The binder covered a stretch of β-strands and neighbouring loops on RNA 2',3'-cyclic phosphodiesterase from Pseudomonas. This surface was rich in arginine, with histidines, threonines and aromatic side chains among the positive charges. The 93-residue minibinder laid its second helix against it, supported by several loops and its first strand.

Target sequence: MPTPSLRLFFALPLPGSIASAMANWRDTLDCGGQPVAVTNLHLTLAFLGSQPSERLDDLFALADGIRADAFPLHLDRLGLWQQGLLHLAPSQPPAALRDLAATLVERLDAAGFPQERRAYRPHVTLARRARRLPEGAPQTFDWVADRFTLFSSENQEDRLHYRAVHSWPLRADDSNARFTQ

Starting binder sequence: GESFRGNTLTRTVEVPASDAAAVADALVAAYRDDEDVESYEVRIEDAPDPRYKNVYVRIRYRNLEAISGSDLGHDLADDVYIIINKAIAAARQ

The two are predicted to dock like this:
Amino acid sequence: MPTPSLRLFFALPLPGSIASAMANWRDTLDCGGQPVAVTNLHLTLAFLGSQPSERLDDLFALADGIRADAFPLHLDRLGLWQQGLLHLAPSQPPAALRDLAATLVERLDAAGFPQERRAYRPHVTLARRARRLPEGAPQTFDWVADRFTLFSSENQEDRLHYRAVHSWPLRADDSNARFTQ
Amino acid sequence: GESFRGNTLTRTVEVPASDAAAVADALVAAYRDDEDVESYEVRIEDAPDPRYKNVYVRIRYRNLEAISGSDLGHDLADDVYIIINKAIAAARQ
């Protein structure tokens, strides 16, 4: 039996309550597109494409070595890209986010997973093939990124589903511990 | 296989031979009038097992700067995957 390939990417998952609120708000926008399922909402860090499943241990090893702090995310800018990619993005991406994505790309490249060297534009895709960018200020969303995850894009009952293969914690800021004593 | 290099996405997917024409037609329909697509190519090729065919698709997007960022390739690759899955599901009904 040949080893199956997995369609892989690294991303920040959204907390369930944030994902639900974001999808509910997005569904009010009448953008004319196909909404991303609430369970598939994410912020991509690095795209891998199709990889042999026996390469998973290499990916686990390189990600196991990453040490990065948790950081706040503030998504405040609605945009529309080619192919009708409606998305919400941080107007001011945190340096920690850029550093995490850059570290992943660098380690992937060194481990023999080729990476495109282009500007990183962090975003959460809300809908595909949207026909219009809704007017007005978007709703904003805030949370603390506390992990990054290797996802597999899989077909589940003829629907695209992103399965969490493995997650790595980002280190919590322990400043609140001083106040809870 | 799947690759996204520069502004060009390529993918080959093995599908049951009976689905290959519907898959190819769906890909053509999705991209032939797409203003963001500079050129595309869809071919049906033989697979080693004659019960299957390989559908090859190559899409070159115009205005490369709008596809800047490694994460945008993910969104574009999944669009092709969604079109293929819908075509197969529709053929079974």
């Amino acid at each position: 039996m040949p080893t199956p390939s997995l369609r892989l990417f690294f991303a920040l998952p959204l907390p369930g309550s944030i994902a639900s609120a974001m999808a509910n708000w997005r569904d009010t926008l009448d953008c004319g597109g196909q909404p991303v399922a609430v369970t598939n909402l994410h912020l991509t860090l690095a795209f891998l494409g199709s990889q042999p499943s026996e390469r998973l241990d290499d990916l686990f090893a390189l990600a196991d070595g990453i040490r990065a702090d948790a950081f706040p995310l503030h998504l405040d800018r609605l945009g529309l890209w080619q192919q009708g990619l409606l998305h919400l993005a941080p107007s001011q991406p945190p340096a920690a986010l850029r550093d995490l994505a850059a570290t992943l790309v660098e380690r992937l490249d060194a481990a023999g997973f080729p990476q495109e060297r282009r500007a990183y534009r962090p975003h959460v895709t809300l809908a595909r093939r949207a026909r219009r960018l809704p007017e007005g200020a978007p709703q904003t969303f805030d949370w603390v990124a506390d992990r990054f995850t290797l996802f597999s894009s899989e077909n589940q009952e003829d629907r695209l589903h992103y399965r969490a293969v493995h997650s790595w914690p980002l280190r919590a800021d322990d400043s609140n511990a001083r106040f809870t004593q | 296989g799947e690759s996204f290099r520069g502004n060009t996405l390529t993918r080959t997917v093995e599908v049951p031979a009976s689905d290959a024409a519907a898959v190819a037609d769906a890909l053509v329909a999705a991209y032939r009038d797409d203003e963001d697509v500079e050129s595309y190519e869809v071919r049906i090729e033989d697979a080693p097992d004659p019960r299957y065919k390989n559908v090859y698709v190559r899409i070159r997007y115009r205005n490369l700067e709008a596809i800047s960022g490694s994460d945008l390739g993910h969104d574009l690759a999944d669009d092709v995957y969604i079109i293929i899955n819908k075509a197969i599901a529709a053929a079974r009904q």

All structures and effects here were computed rather than measured, each effect coming from a comparison of predicted interfaces. Every mutant was made from the best design so far, called the parent sequence, and judged against it.

## Mutant 1: Asn63Gln

Asn63Gln lengthened a binder loop residue that only grazed the target's Gln82. With this substitution, the binder was expected to bind about as tightly as before, and the parent sequence was kept.

Gln63 made the same marginal contact. Elsewhere, the model lost the salt bridges from binder Glu2 and Asp78 to target Arg7, a reminder that modelled contacts can vanish without an evident cost.

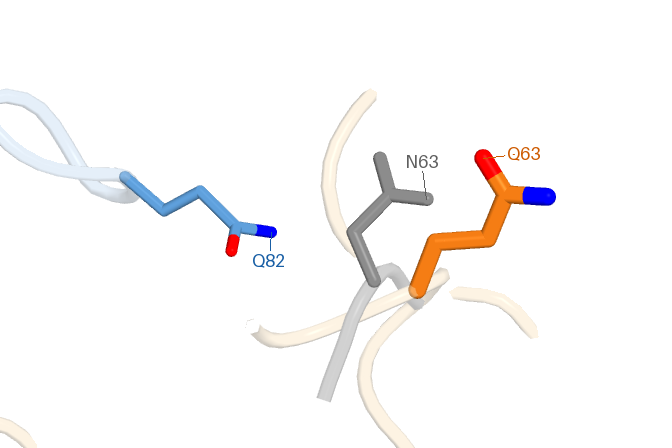
Asn63Gln beside target Gln82, with the old side chain in gray, the new one in orange and the target in blue. Here and below, any dashes link polar atoms that lie close in one sampled model; the description keeps to bonds found in a majority of the models.

## Mutant 2: Ile67Leu and Asn85Leu

Ile67Leu changed a binder loop residue whose backbone hydrogen-bonded to target Arg118, and Asn85Leu changed a second-helix residue that brushed target Asn155 and Asp158. The binder with both substitutions was predicted to outbind the parent sequence, and took its place.

Leu67 rested against target Trp81 and Gln82, while the binder's Leu85 lay against target Asn155, Asp158 and Arg159. The backbone of binder Ala66 also gained a hydrogen bond to target Arg121. Better nonpolar packing probably helped, since even polar side chains offer carbon atoms to pack against, but neither substitution was tested alone.

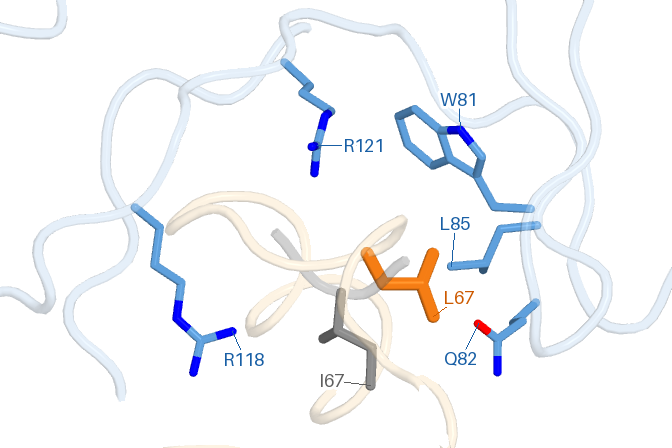
Ile67Leu with target Trp81, Gln82, Leu85, Arg118 and Arg121.

## Mutant 3: Phe4Tyr

Phe4Tyr added a hydroxyl to a ring in the binder's first strand that lightly touched target Glu116 and Arg118. The predicted effect was weaker binding, so phenylalanine stayed.

Tyr4 only skimmed target Phe47 and Glu116. Binder Glu2 gained hydrogen bonds to target Ser50, but the backbones of binder Gly6 and Ala66 lost theirs to target Arg118 and Arg121, respectively. The hydroxyl may have shifted the binder without finding a partner of its own.

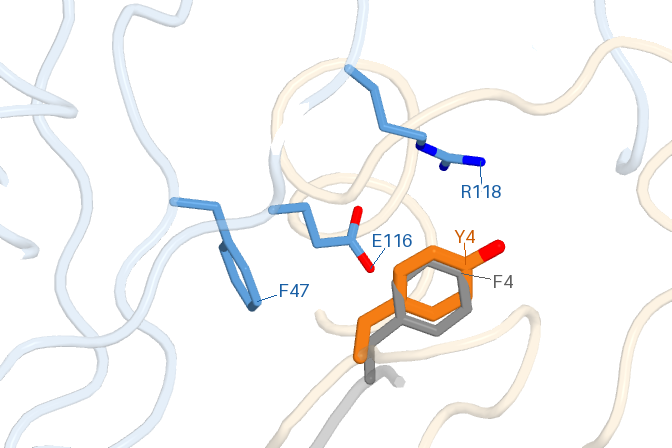
Phe4Tyr with target Phe47, Glu116 and Arg118.

## Mutant 4: Glu2Gln and Ala89Val

Glu2Gln neutralized a first-strand residue that formed a salt bridge with target Arg7, while Ala89Val enlarged a second-helix residue lying against target Asp158. This variant was expected to bind the target less tightly than the parent sequence, and was dropped.

Gln2 made only faint contact with target Arg7 and Ser50, whereas Val89 still met Asp158. Binder His74 switched its hydrogen bond from target Thr44 to His42, and binder Ala77 left target Phe47. Losing the negative charge was a plausible cause, though the valine could have contributed.

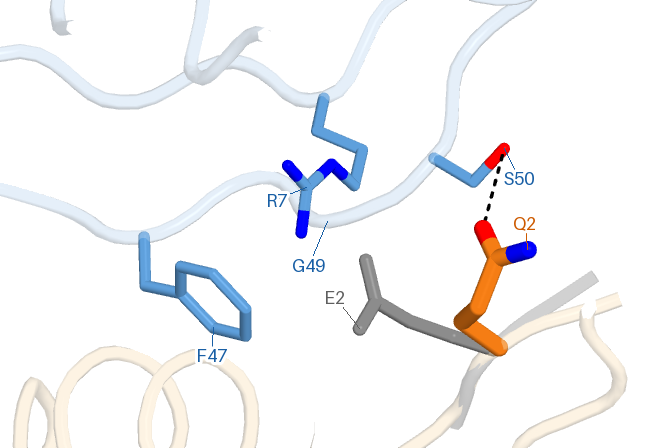
Glu2Gln with target Arg7, Phe47, Gly49 and Ser50.

## Mutant 5: Glu2His

Glu2His replaced the same salt-bridge partner of target Arg7, this time with no accompanying change. With histidine there, the modelled binder gripped the target worse, and Glu2 was retained.

His2 found no lasting contact, and binder Tyr81 lost its hydrogen bond to the backbone of target Asn155, although binder Asp78 gained a salt bridge to target Arg128. Histidine is usually uncharged, like glutamine, so both results suggested a preference for an acid at position 2.

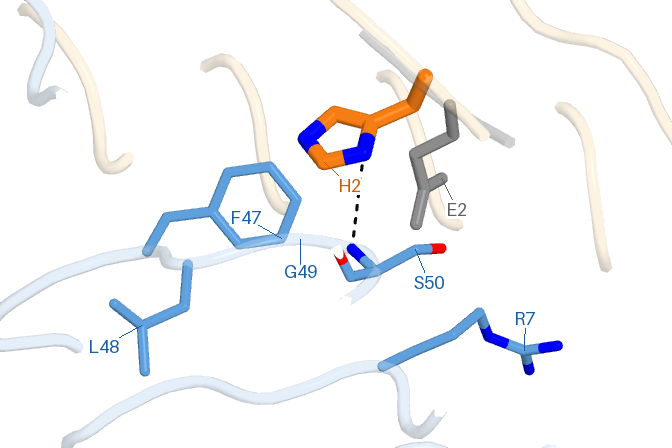
Glu2His with target Arg7, Phe47, Leu48, Gly49 and Ser50.

## Mutant 6: Ala66Val and Asp71Phe

Ala66Val altered the loop residue whose backbone bonded to target Arg121. Asp71Phe replaced a second-helix acid that touched target Thr44 and hydrogen-bonded to target His123. With both substitutions, the binder was expected to bind about as tightly, and neither was carried forward.

Val66 now leaned on target Trp81, and Phe71 on target Trp81, Arg121 and His123. The added packing may have roughly repaid the lost hydrogen bonds.

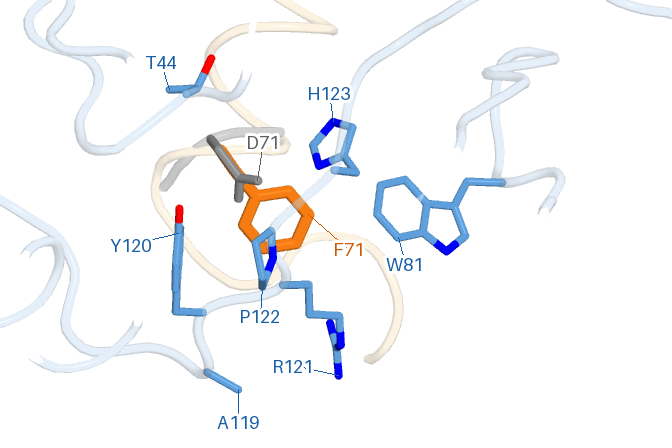
Asp71Phe with target residues including Thr44, Trp81, Arg121 and His123.

## Mutant 7: Arg60Lys

Arg60Lys exchanged basic residues in the binder's fourth strand, where the arginine had no persistent contact with the target. The binder with lysine roughly matched the parent sequence in predicted binding, and was not adopted.

Lys60 did not engage the target either. Keeping the same charge outside the interface presumably left little to change.

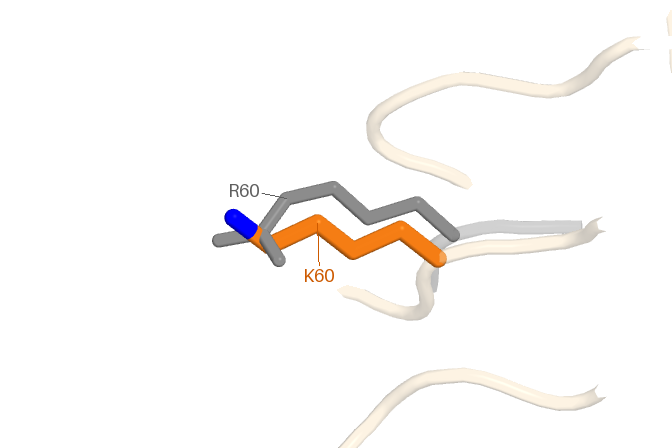
Arg60Lys, with no target residue near enough to be drawn.

## Mutant 8: His74Ile and Asp78Lys

His74Ile and Asp78Lys lay a turn apart on the binder's second helix. His74 had nestled among target Phe9, His42 and Phe47 and hydrogen-bonded to Thr44. Asp78 had paired with target Arg7, touched Leu160 and hydrogen-bonded to Tyr162. The computed effect was far weaker binding, and the parent sequence stood.

The mutant could not be placed reliably on the target, so its contacts were unknown. Isoleucine lacks histidine's hydrogen-bonding groups, and lysine would bring positive charge toward target Arg7. Either change, or both, could have disrupted the interface.

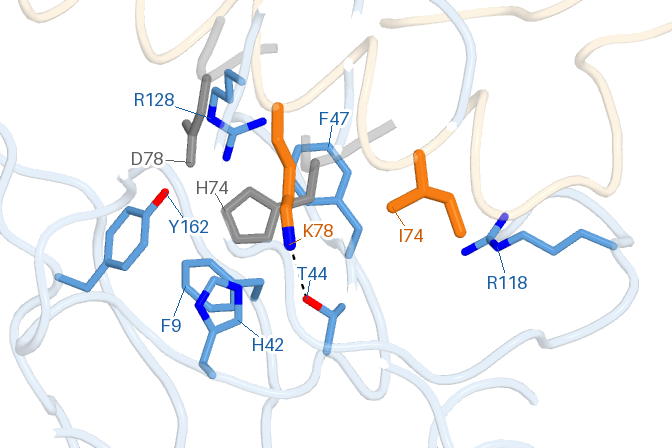
His74Ile and Asp78Lys with target residues including Phe9, His42, Thr44, Phe47 and Tyr162.

## Mutant 9: Val37Tyr and Asp79Asn

Val37Tyr enlarged a binder loop residue that just reached target Gln83, and Asp79Asn neutralized the second-helix acid that formed a salt bridge with target Arg129. The variant was predicted to bind far less tightly than the parent sequence, and was discarded.

Tyr37 still hardly met Gln83. Asn79 gave up the salt bridge, instead touching and hydrogen-bonding to target Arg128. A neutral amide was probably a poor replacement for an acid among these arginines, although a cost from the bulky tyrosine could not be excluded.

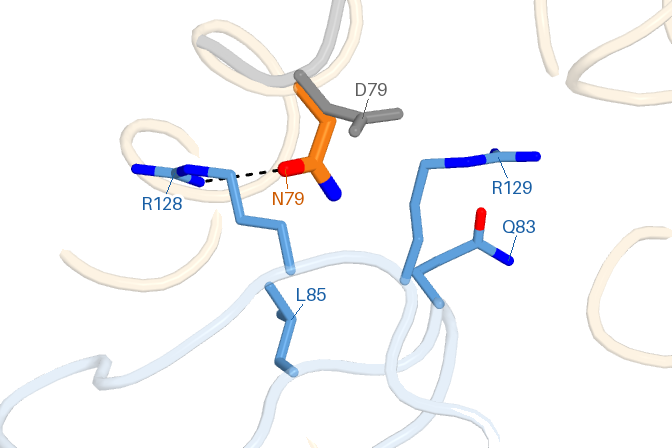
Asp79Asn with target Gln83, Leu85, Arg128 and Arg129.

## Mutant 10: Leu85Trp and Lys86Asn

Leu85Trp replaced the binder leucine lying against target Asn155, Asp158 and Arg159, and Lys86Asn shortened its helical neighbour, which hydrogen-bonded to target Gln34. With this pair, the binder was predicted to grip the target far worse, so neither was kept.

Trp85 retained only the Asn155 contact, and Asn86 had no stable partner. Binder Ala77 and Ala89 also came away from target Phe47 and Asp158, respectively. The large indole may have unseated the helix, while asparagine was perhaps too short to reach Gln34.

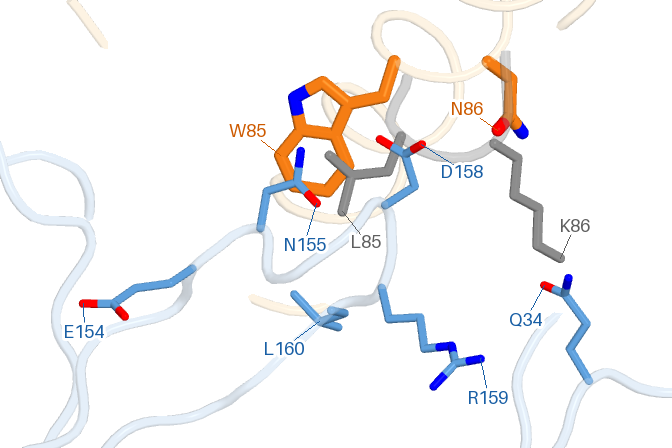
Leu85Trp and Lys86Asn with target residues including Gln34, Asn155, Asp158 and Arg159.

## Mutant 11: Tyr81Glu

Tyr81Glu replaced a second-helix aromatic residue that lay against target Arg7, Glu154 and Leu160 and hydrogen-bonded to the backbone of target Asn155. With glutamate, the binder was expected to bind more tightly, and this mutant became the parent sequence.

Glu81 rested against target Arg7 and formed a salt bridge with it. Binder Glu2 also gained packing against target Arg7 and Phe47, and a backbone hydrogen bond to Ser50. Complementing the arginine's charge appeared to be worth more than the tyrosine's broader contact.

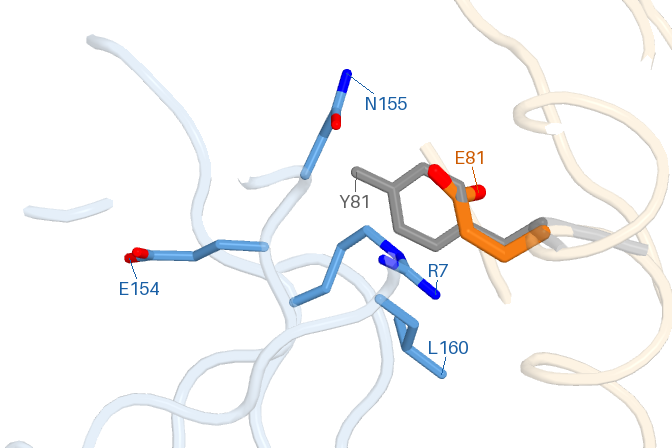
Tyr81Glu with target Arg7, Glu154, Asn155 and Leu160.

## Mutant 12: Phe4Pro

Phe4Pro put proline into the binder's first strand, where the phenylalanine now sat against target Phe47. The predicted effect was much weaker binding, and the substitution was rejected.

Pro4 still touched Phe47, but binder Glu2 lost its salt bridge to target Arg7 and its packing against Arg7 and Phe47. Proline restricts the backbone and lacks an amide hydrogen, so it may have distorted the strand that positioned Glu2.

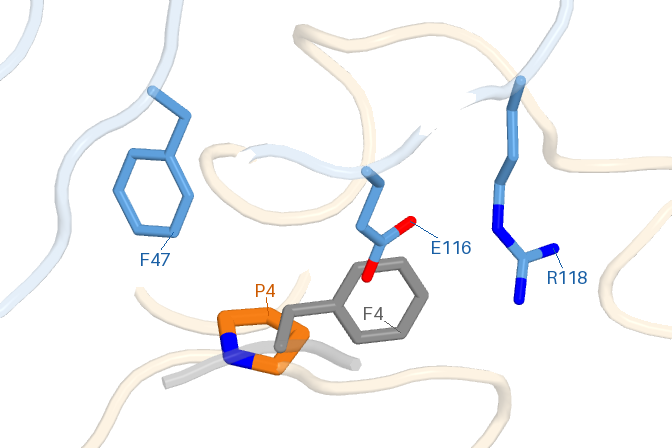
Phe4Pro with target Phe47, Glu116 and Arg118.

## Mutant 13: Gly6Thr

Gly6Thr added a branched side chain to a binder loop residue whose backbone hydrogen-bonded to target Glu116. The variant was expected to bind far less tightly than the parent sequence, so glycine remained.

Thr6 held no consistent contact, and binder Glu2 again lost its hold on target Arg7 and Phe47. Glycine permits backbone angles that threonine disfavors, and the loop probably needed that freedom to position the adjoining strand.

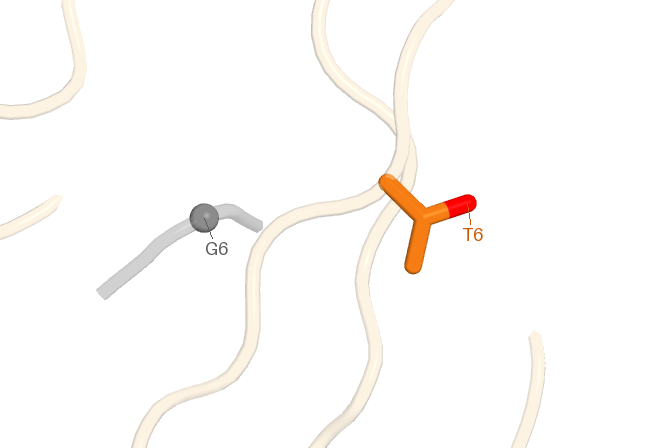
Gly6Thr, with the old binder laid onto the new pose and no target residue close enough to be drawn.

## Mutant 14: Gly73Val

Gly73Val changed a second-helix glycine in glancing contact with target Phe47. With valine, the modelled binder gripped the target about the same, and the parent sequence was unchanged.

Val73 reached target Phe47 and Arg118. Binder Glu2 lost its packing against target Arg7 and Phe47 but kept its salt bridge, so gains and losses may have cancelled.

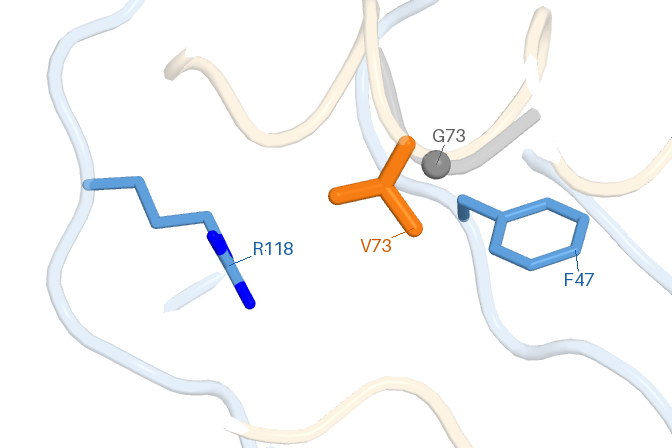
Gly73Val with target Phe47 and Arg118.

## Mutant 15: Ile83Val

Ile83Val trimmed a second-helix side chain that scarcely reached target Arg129. With this substitution, the binder was expected to bind about as tightly, and isoleucine stayed.

Val83 made no sustained contact with the target, suggesting that the original touch had contributed little.

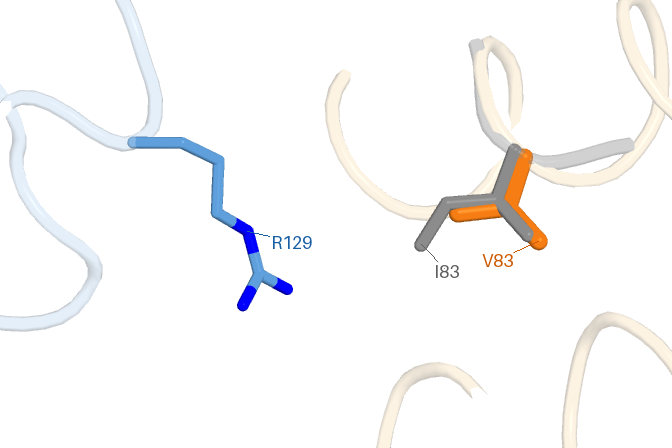
Ile83Val beside target Arg129.

## The resulting design

The best design carried Ile67Leu, Tyr81Glu and Asn85Leu. It was predicted to bind far better than the starting binder, and its interface was modelled with confidence.

Final binder sequence: GESFRGNTLTRTVEVPASDAAAVADALVAAYRDDEDVESYEVRIEDAPDPRYKNVYVRIRYRNLEALSGSDLGHDLADDVEIIILKAIAAARQ

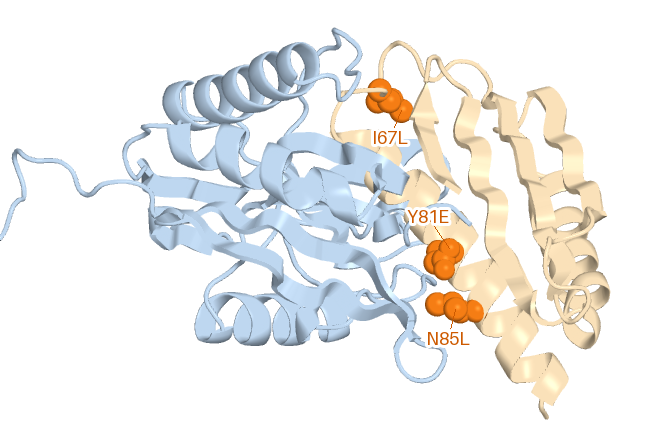
The whole final complex, with the target in pale blue, the binder in pale orange and side chains that differ from the start as orange spheres.

The predictions favored a binder that met this target's arginines with acids: Glu2, Asp78 and Glu81 faced target Arg7, Asp78 also reached target Arg128, and Asp79 paired with target Arg129. On the second helix, His74 supplied a hydrogen-bonding ring beside target Phe9, His42, Thr44 and Phe47. Binder Asp75, never varied, bonded to target His123 and Thr125.

Around this polar centre, the predictions favored medium-sized hydrophobic side chains, introduced together as leucines at binder position 67, against target Trp81, and position 85, against the target's Asn155 to Leu160 segment. They also preferred phenylalanine at position 4 and glycine at position 6, while the changes tried at 60, 63, 73, 83 and jointly at 66 and 71 made little difference.

The predictions argued against losing the acid at position 2, placing tyrosine or proline at 4, or placing threonine at 6. On evidence from paired substitutions only, they also discouraged replacing His74, reversing the charge at 78, neutralizing 79, and combining a bulky residue at 85 with the loss of Lys86.